# Changes to a minibinder against a bacterial CinA domain

The target is a bacterial CinA C-terminal domain-containing protein.

Target sequence: MQDLTKYIHKALIKSAKTIATAESCTAGLVSNLLTQLSGSSKYFILGIVAYSNKSKQNILSIPAQLIAKKGAVSAEVARKMAQGTRKLAKSDLGIGITGIAGPTGAILNKPVGTVFIAISDKNNTICKRFIFQGNRASIRKQSALKALQLLKLVL

Starting binder sequence: EQTYKNQEAEIKEKDGKLYVKVEFGTPDYEYDPTIPLSADQPVTLPVGAKVKADVVVDGMTLTLTLKDDGKTQTYTVNLFKN

Backbone model:
Amino acid sequence: MQDLTKYIHKALIKSAKTIATAESCTAGLVSNLLTQLSGSSKYFILGIVAYSNKSKQNILSIPAQLIAKKGAVSAEVARKMAQGTRKLAKSDLGIGITGIAGPTGAILNKPVGTVFIAISDKNNTICKRFIFQGNRASIRKQSALKALQLLKLVL
Amino acid sequence: EQTYKNQEAEIKEKDGKLYVKVEFGTPDYEYDPTIPLSADQPVTLPVGAKVKADVVVDGMTLTLTLKDDGKTQTYTVNLFKN
């Protein structure tokens, strides 16, 4: 964990890139990890915890119809979360995370542990789906770690 | 290396510059790039035109081939490398 956060810290400072987060199930854990080192204010602009569908709509400008059609736990919503927080922050990068940490909330084809993680810049958005094992605390922690791992791949 | 054939791409414009937008991938890994068109390659398609494209992804390198009425144009970009 410390090696990953140190790598991301150095890479963002070296490239002079800024980043913002939009988190649902992780509830600020990604923002917490990104800000562990002194000097992180050089790259970390803001983090949004969008814990309801209404907050995703009102703050991140995600269309209500998209949430109704695809659900809040979806690749489409994760991408819009990443794009939305990047636009609000006027940052180079945005991270969007939405998922089912459990123990309840599973739906057809999306068991407990289903998490979508998206990363966006001005030209690109990628989104990856994971199904993590474990309890609620473990799923949230694994989701935040994986978000940093995916971020490392694009830096 | 992954190949995605016959994806639907759209010609877009912002601030007088043309772009190609295309969404593709699998349920487990999705891509949504916006690829600037260069002045060195002729673009006869109007803004809003939808055209078929083949996409090859290797790591973070993307090669997009637009296919329009038997003609092709190819673009290569590195995702997240501005």

All structures and binding effects here are computed predictions, not laboratory measurements.

## 1. Y29→E + L79→S

For predicted binding, the binder mutant Y29→E + L79→S is strongly detrimental. Binder Y29 originally rests against target I126 and K128, and binder L79 against target N124. The mutant cannot be placed reliably. Lost nonpolar packing is a plausible cause, at either position or both.

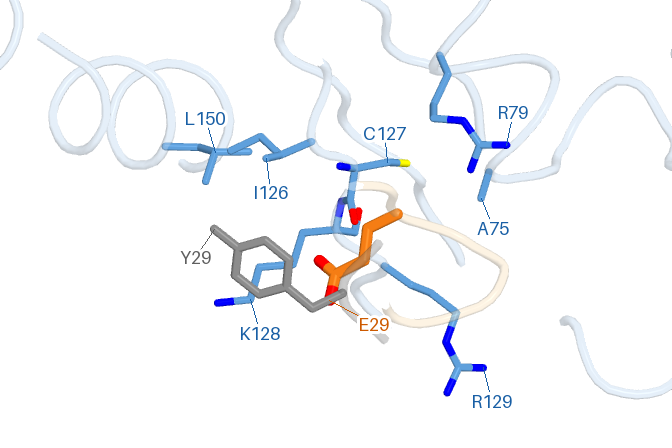
Y29→E overlaid on the earlier pose, with the old side chain gray, the new one orange and target residues, including I126 and K128, blue. Here and below, any dashes link polar atoms that lie close in one sampled model; the description keeps to bonds found in a majority of the models.

## 2. L79→A + F80→P

In this model, L79→A + F80→P appears to leave the binder far worse at binding. Binder F80 nestles among target I119, S120, D121, N124, I126 and V154, and its backbone hydrogen-bonds to target K17. The mutant's pose is uncertain, but proline and the shortened neighbour probably leave this patch poorly filled.

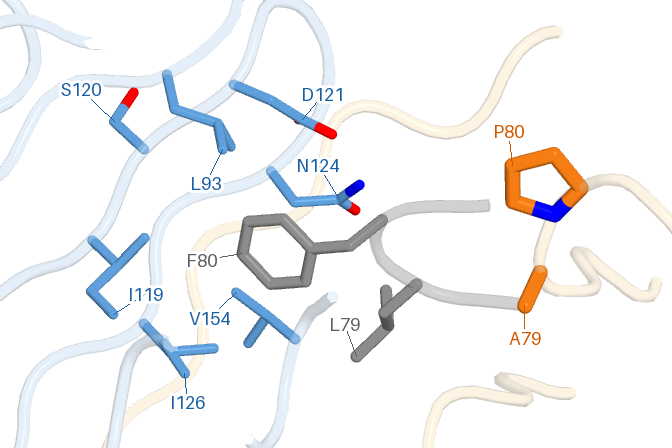
L79→A + F80→P overlaid on the earlier pose, near target I119, N124, I126 and V154.

## 3. T34→W

Introduced into the starting binder, T34→W severely impairs predicted binding. Binder T34 lies against target N123, and their backbones share a hydrogen bond. The bulky indole may disturb this pairing, though no dependable pose is available to show it.

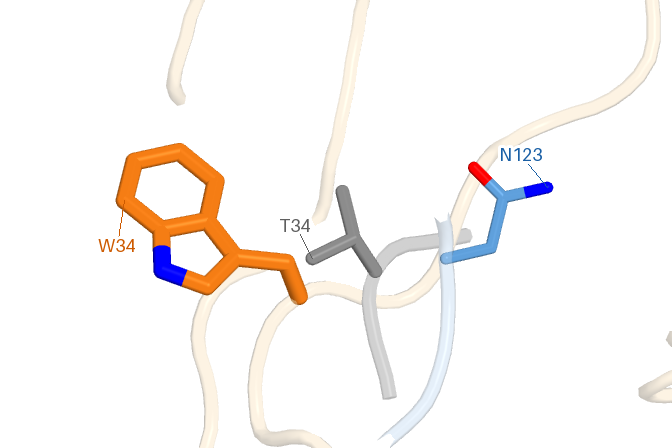
T34→W overlaid on the earlier pose, beside target N123.

## 4. T3→V + P33→K

Scoring T3→V + P33→K predicts much poorer binding. Binder T3 has no lasting target contact, and P33 only grazes target N123 and N124. The mutant's placement is unreliable, and these sparse contacts do not explain the loss.

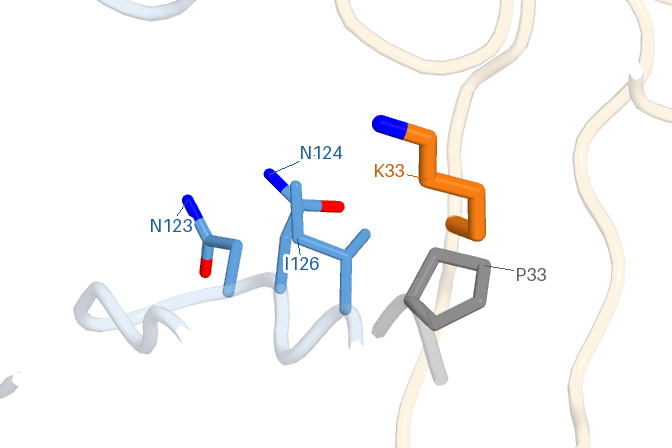
P33→K with target N123, N124 and I126.

## 5. D28→N + K81→G

By the model's reckoning, D28→N + K81→G gives a weaker binder than the running best. Binder D28 holds target R129 through a backbone hydrogen bond and a salt bridge, while binder K81 hydrogen-bonds to the backbone of target L155. Asparagine lacks the charge and glycine the side chain, so either loss could matter; the new pose is unresolved.

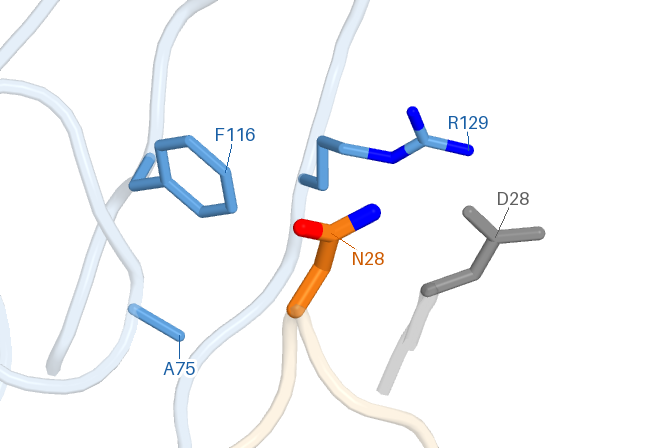
D28→N overlaid on the earlier pose, with target A75, F116 and R129.

## 6. T34→W + L79→I

Per the model, binding after T34→W + L79→I moves downward from the running best. The original binder residues touch target N123 and N124, respectively. The drop is milder than with T34→W alone, hinting that isoleucine compensates somewhat, but no trustworthy pose shows how.

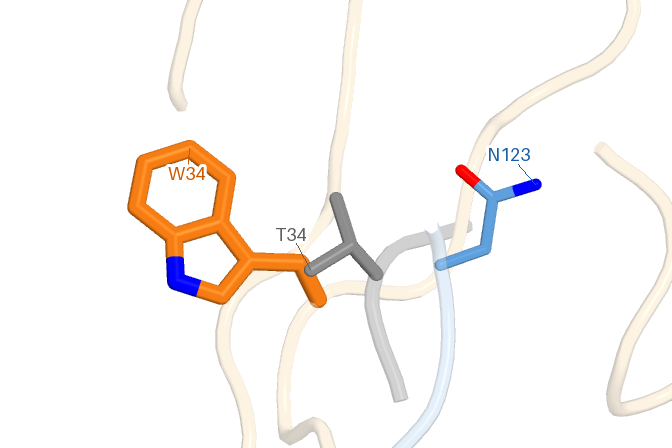
T34→W overlaid on the earlier pose, next to target N123.

## 7. Y29→W

As far as predicted binding goes, Y29→W is roughly neutral. The larger ring keeps its contact with target K128 and trades target I126 for L150, apparently an even exchange of nonpolar surface. Tyrosine stays.

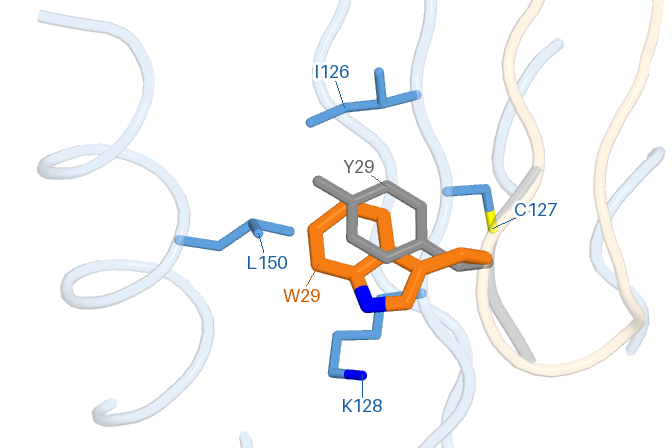
Y29→W with target I126, K128 and L150.

## 8. N82→S

In this model, N82→S appears to leave binding little different. Binder N82 just brushes target N123, and serine finds no consistent partner, so little seems at stake at this terminus. The starting design remains the running best.

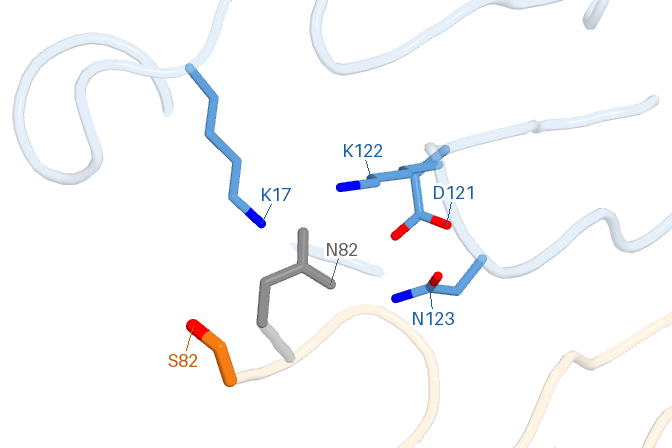
N82→S with target K17, D121, K122 and N123.

## 9. E30→Y + D32→E

Introduced together, E30→Y + D32→E improve predicted binding. Binder position 30 gives up its salt bridge to target R79 and lays a ring against that arginine instead. Binder E32, a methylene longer than aspartate, now forms a salt bridge with R79 and a hydrogen bond with target Q83. Backbone bonds to target C127 and T125 persist.

The pair seems to engage R79 through both packing and charge, though neither change is isolated. Both carry forward.

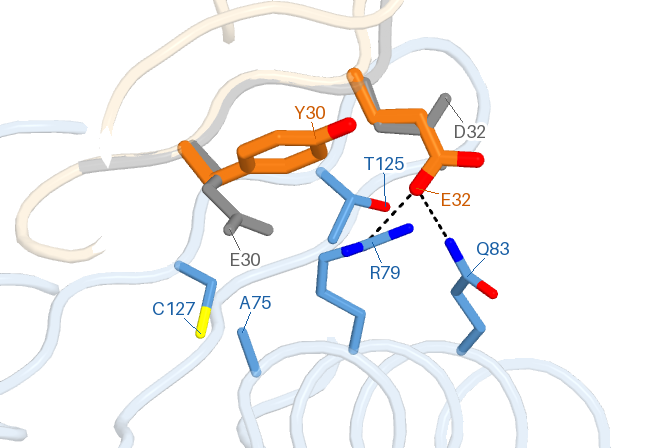
E30→Y + D32→E with target R79, Q83, T125 and C127.

## 10. K14→R + P27→D

Scoring K14→R + P27→D predicts better binding. Binder R14 hydrogen-bonds to target N123, where lysine had no stable contact. Binder D27, like proline, only skims target F116 and R129, now also A75 and K128. Elsewhere, binder E32 settles against target R79. The new hydrogen bond or the acid near basic target residues could account for the gain. Both changes are kept.

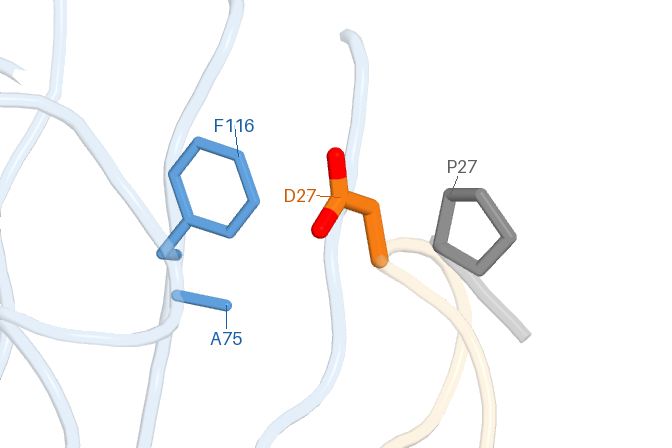
P27→D with target A75 and F116.

## 11. Y30→N + E32→K

By the model's reckoning, the Y30→N + E32→K mutant binds far more weakly than the running best. It has no reliable pose. Asparagine offers target R79 less surface than tyrosine, and lysine replaces the acid that bonded to target R79 and Q83. Lost packing and charge repulsion are both plausible causes.

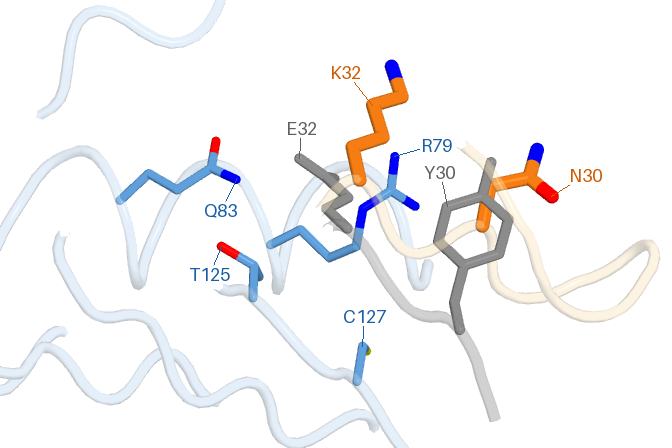
Y30→N + E32→K overlaid on the earlier pose, with target R79 and Q83.

## 12. M60→N

Per the model, binding after M60→N falls sharply. Binder M60 leans on target V154, whereas asparagine scarcely reaches target L153. Binder F80 also loses its backbone hydrogen bond to target K17, and binder E32 its packing against target R79. A short polar side chain seems ill suited to this hydrophobic helix end, and methionine stays.

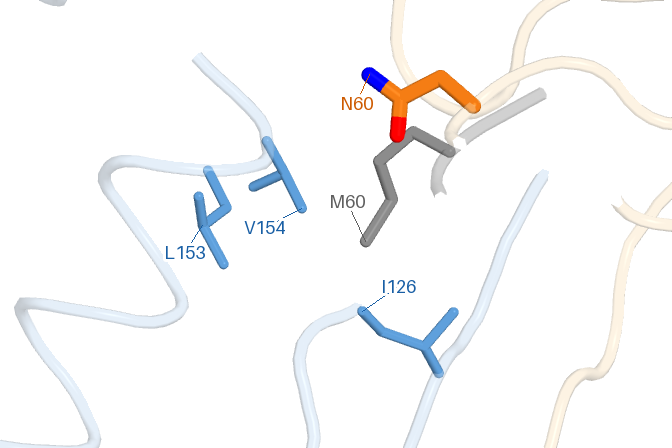
M60→N with target I126, L153 and V154.

## 13. T34→W

For predicted binding, T34→W is beneficial in the current running best. Binder W34 keeps the packing and backbone pairing with target N123, but threonine's side-chain hydrogen bond to that backbone disappears, as does binder M60's contact with target V154.

These contacts do not explain the gain. The same change was very damaging in the starting design, so its effect evidently depends on the changes accepted since. It carries forward.

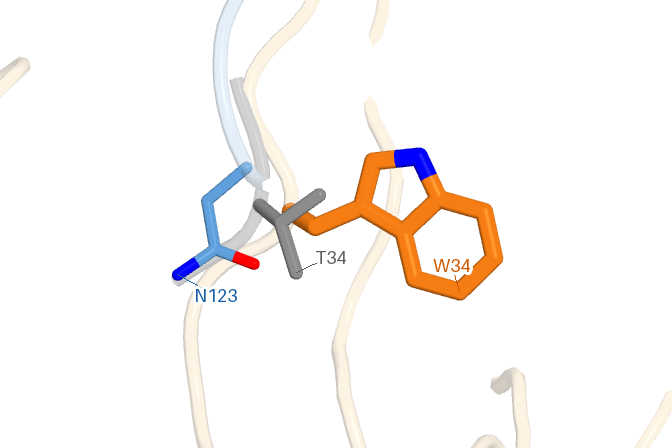
T34→W with target N123.

## 14. D27→E + Y30→V

In this model, D27→E + Y30→V appears to leave the binder better at binding. Where aspartate hardly met target R129, the longer E27 lies along it and forms a salt bridge. Binder V30 preserves the packing with target R79 and the backbone bond to target C127. Glutamate's reach and valine's preference for strands may both contribute. Both are kept.

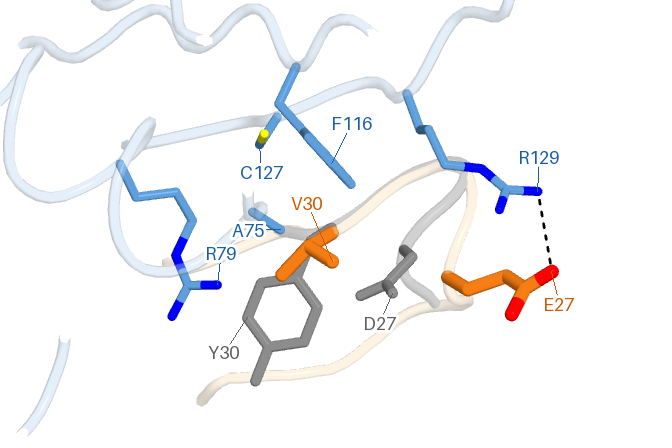
D27→E + Y30→V with target R79, C127 and R129.

## 15. V30→E

Introduced into this binder, V30→E impairs predicted binding. It restores the original salt bridge to target R79 at the expense of packing, keeping the backbone bond to target C127. With binder E23 and E32 already paired with R79, another acid may add more charge crowding than attraction. Valine stays.

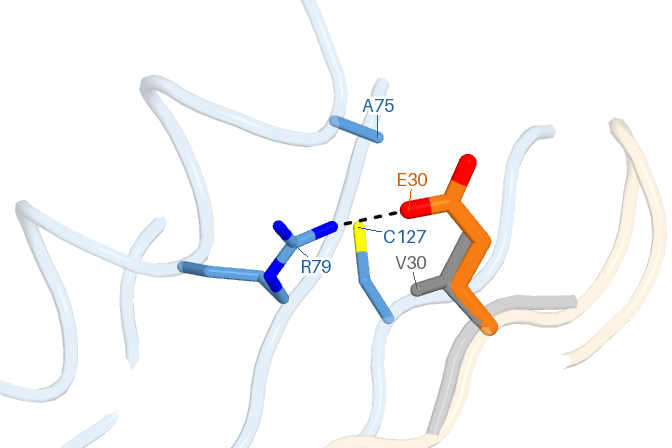
V30→E with target A75, R79 and C127.

## 16. V30→Y + P33→Y

Scoring V30→Y + P33→Y predicts much poorer binding. Binder Y30 retains valine's contacts, Y33 presses against target N124, and binder M60 and F80 gain target V154 and L93, respectively. However, binder E23 loses its salt bridge to target R79, and binder Y29 its contact with target I126.

Earlier running bests accommodated Y30, and both mutants replacing P33 fare badly. Proline may therefore help shape the binder here, but it is never changed alone. Neither change is kept.

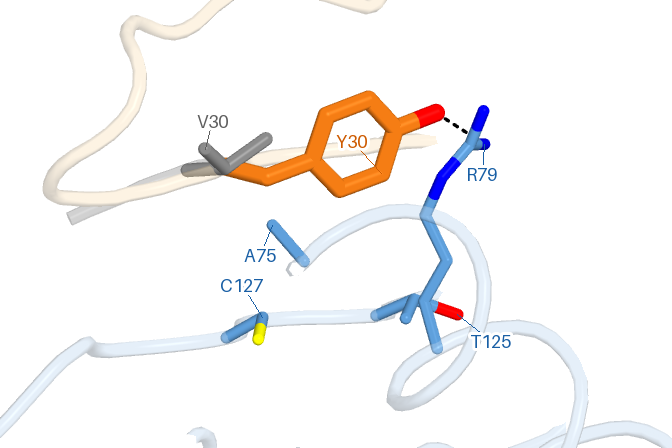
V30→Y with target A75, R79, T125 and C127.

## The overall best

Mutant 14 is the overall best, with far better predicted binding than the start and a confidently modelled interface. It carries K14→R + P27→E + E30→V + D32→E + T34→W.

Final binder sequence: EQTYKNQEAEIKERDGKLYVKVEFGTEDYVYEPWIPLSADQPVTLPVGAKVKADVVVDGMTLTLTLKDDGKTQTYTVNLFKN

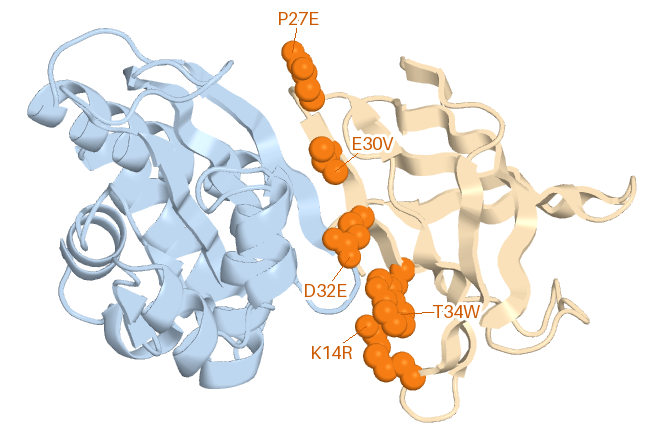
The final complex, with the target pale blue, the binder pale orange and side chains that differ from the start as orange spheres.

## What this target wants

The predictions favor a binder strand and adjoining loop that pair backbone to backbone with the target: binder positions 28, 30, 32 and 34 meet target R129, C127, T125 and N123.

Along this stretch, they favor acids that reach the target's arginines, with binder E27 and D28 at R129 and binder E23 and E32 at R79. Once E32 is present, position 30 does better with valine than with another acid. Binder Y29 and Y31 cover target I126, and tryptophan serves about equally at 29. Binder R14 and W34 engage target N123, although R14 is never tested alone and W34 helps only in the later background.

Hydrophobic binder loops complete the modelled interface, with F80 among target I119, I126 and V154, M60 against target L153, and L79 against target N124. Beside them, binder K81 bonds to the backbone of target L155.

The predictions disfavor a short polar residue at binder position 60. On the weaker evidence of paired changes, they also argue against a positive charge at 32, replacing P33, stripping bulk from 29, 79 or 80, and removing D28's charge along with K81's side chain.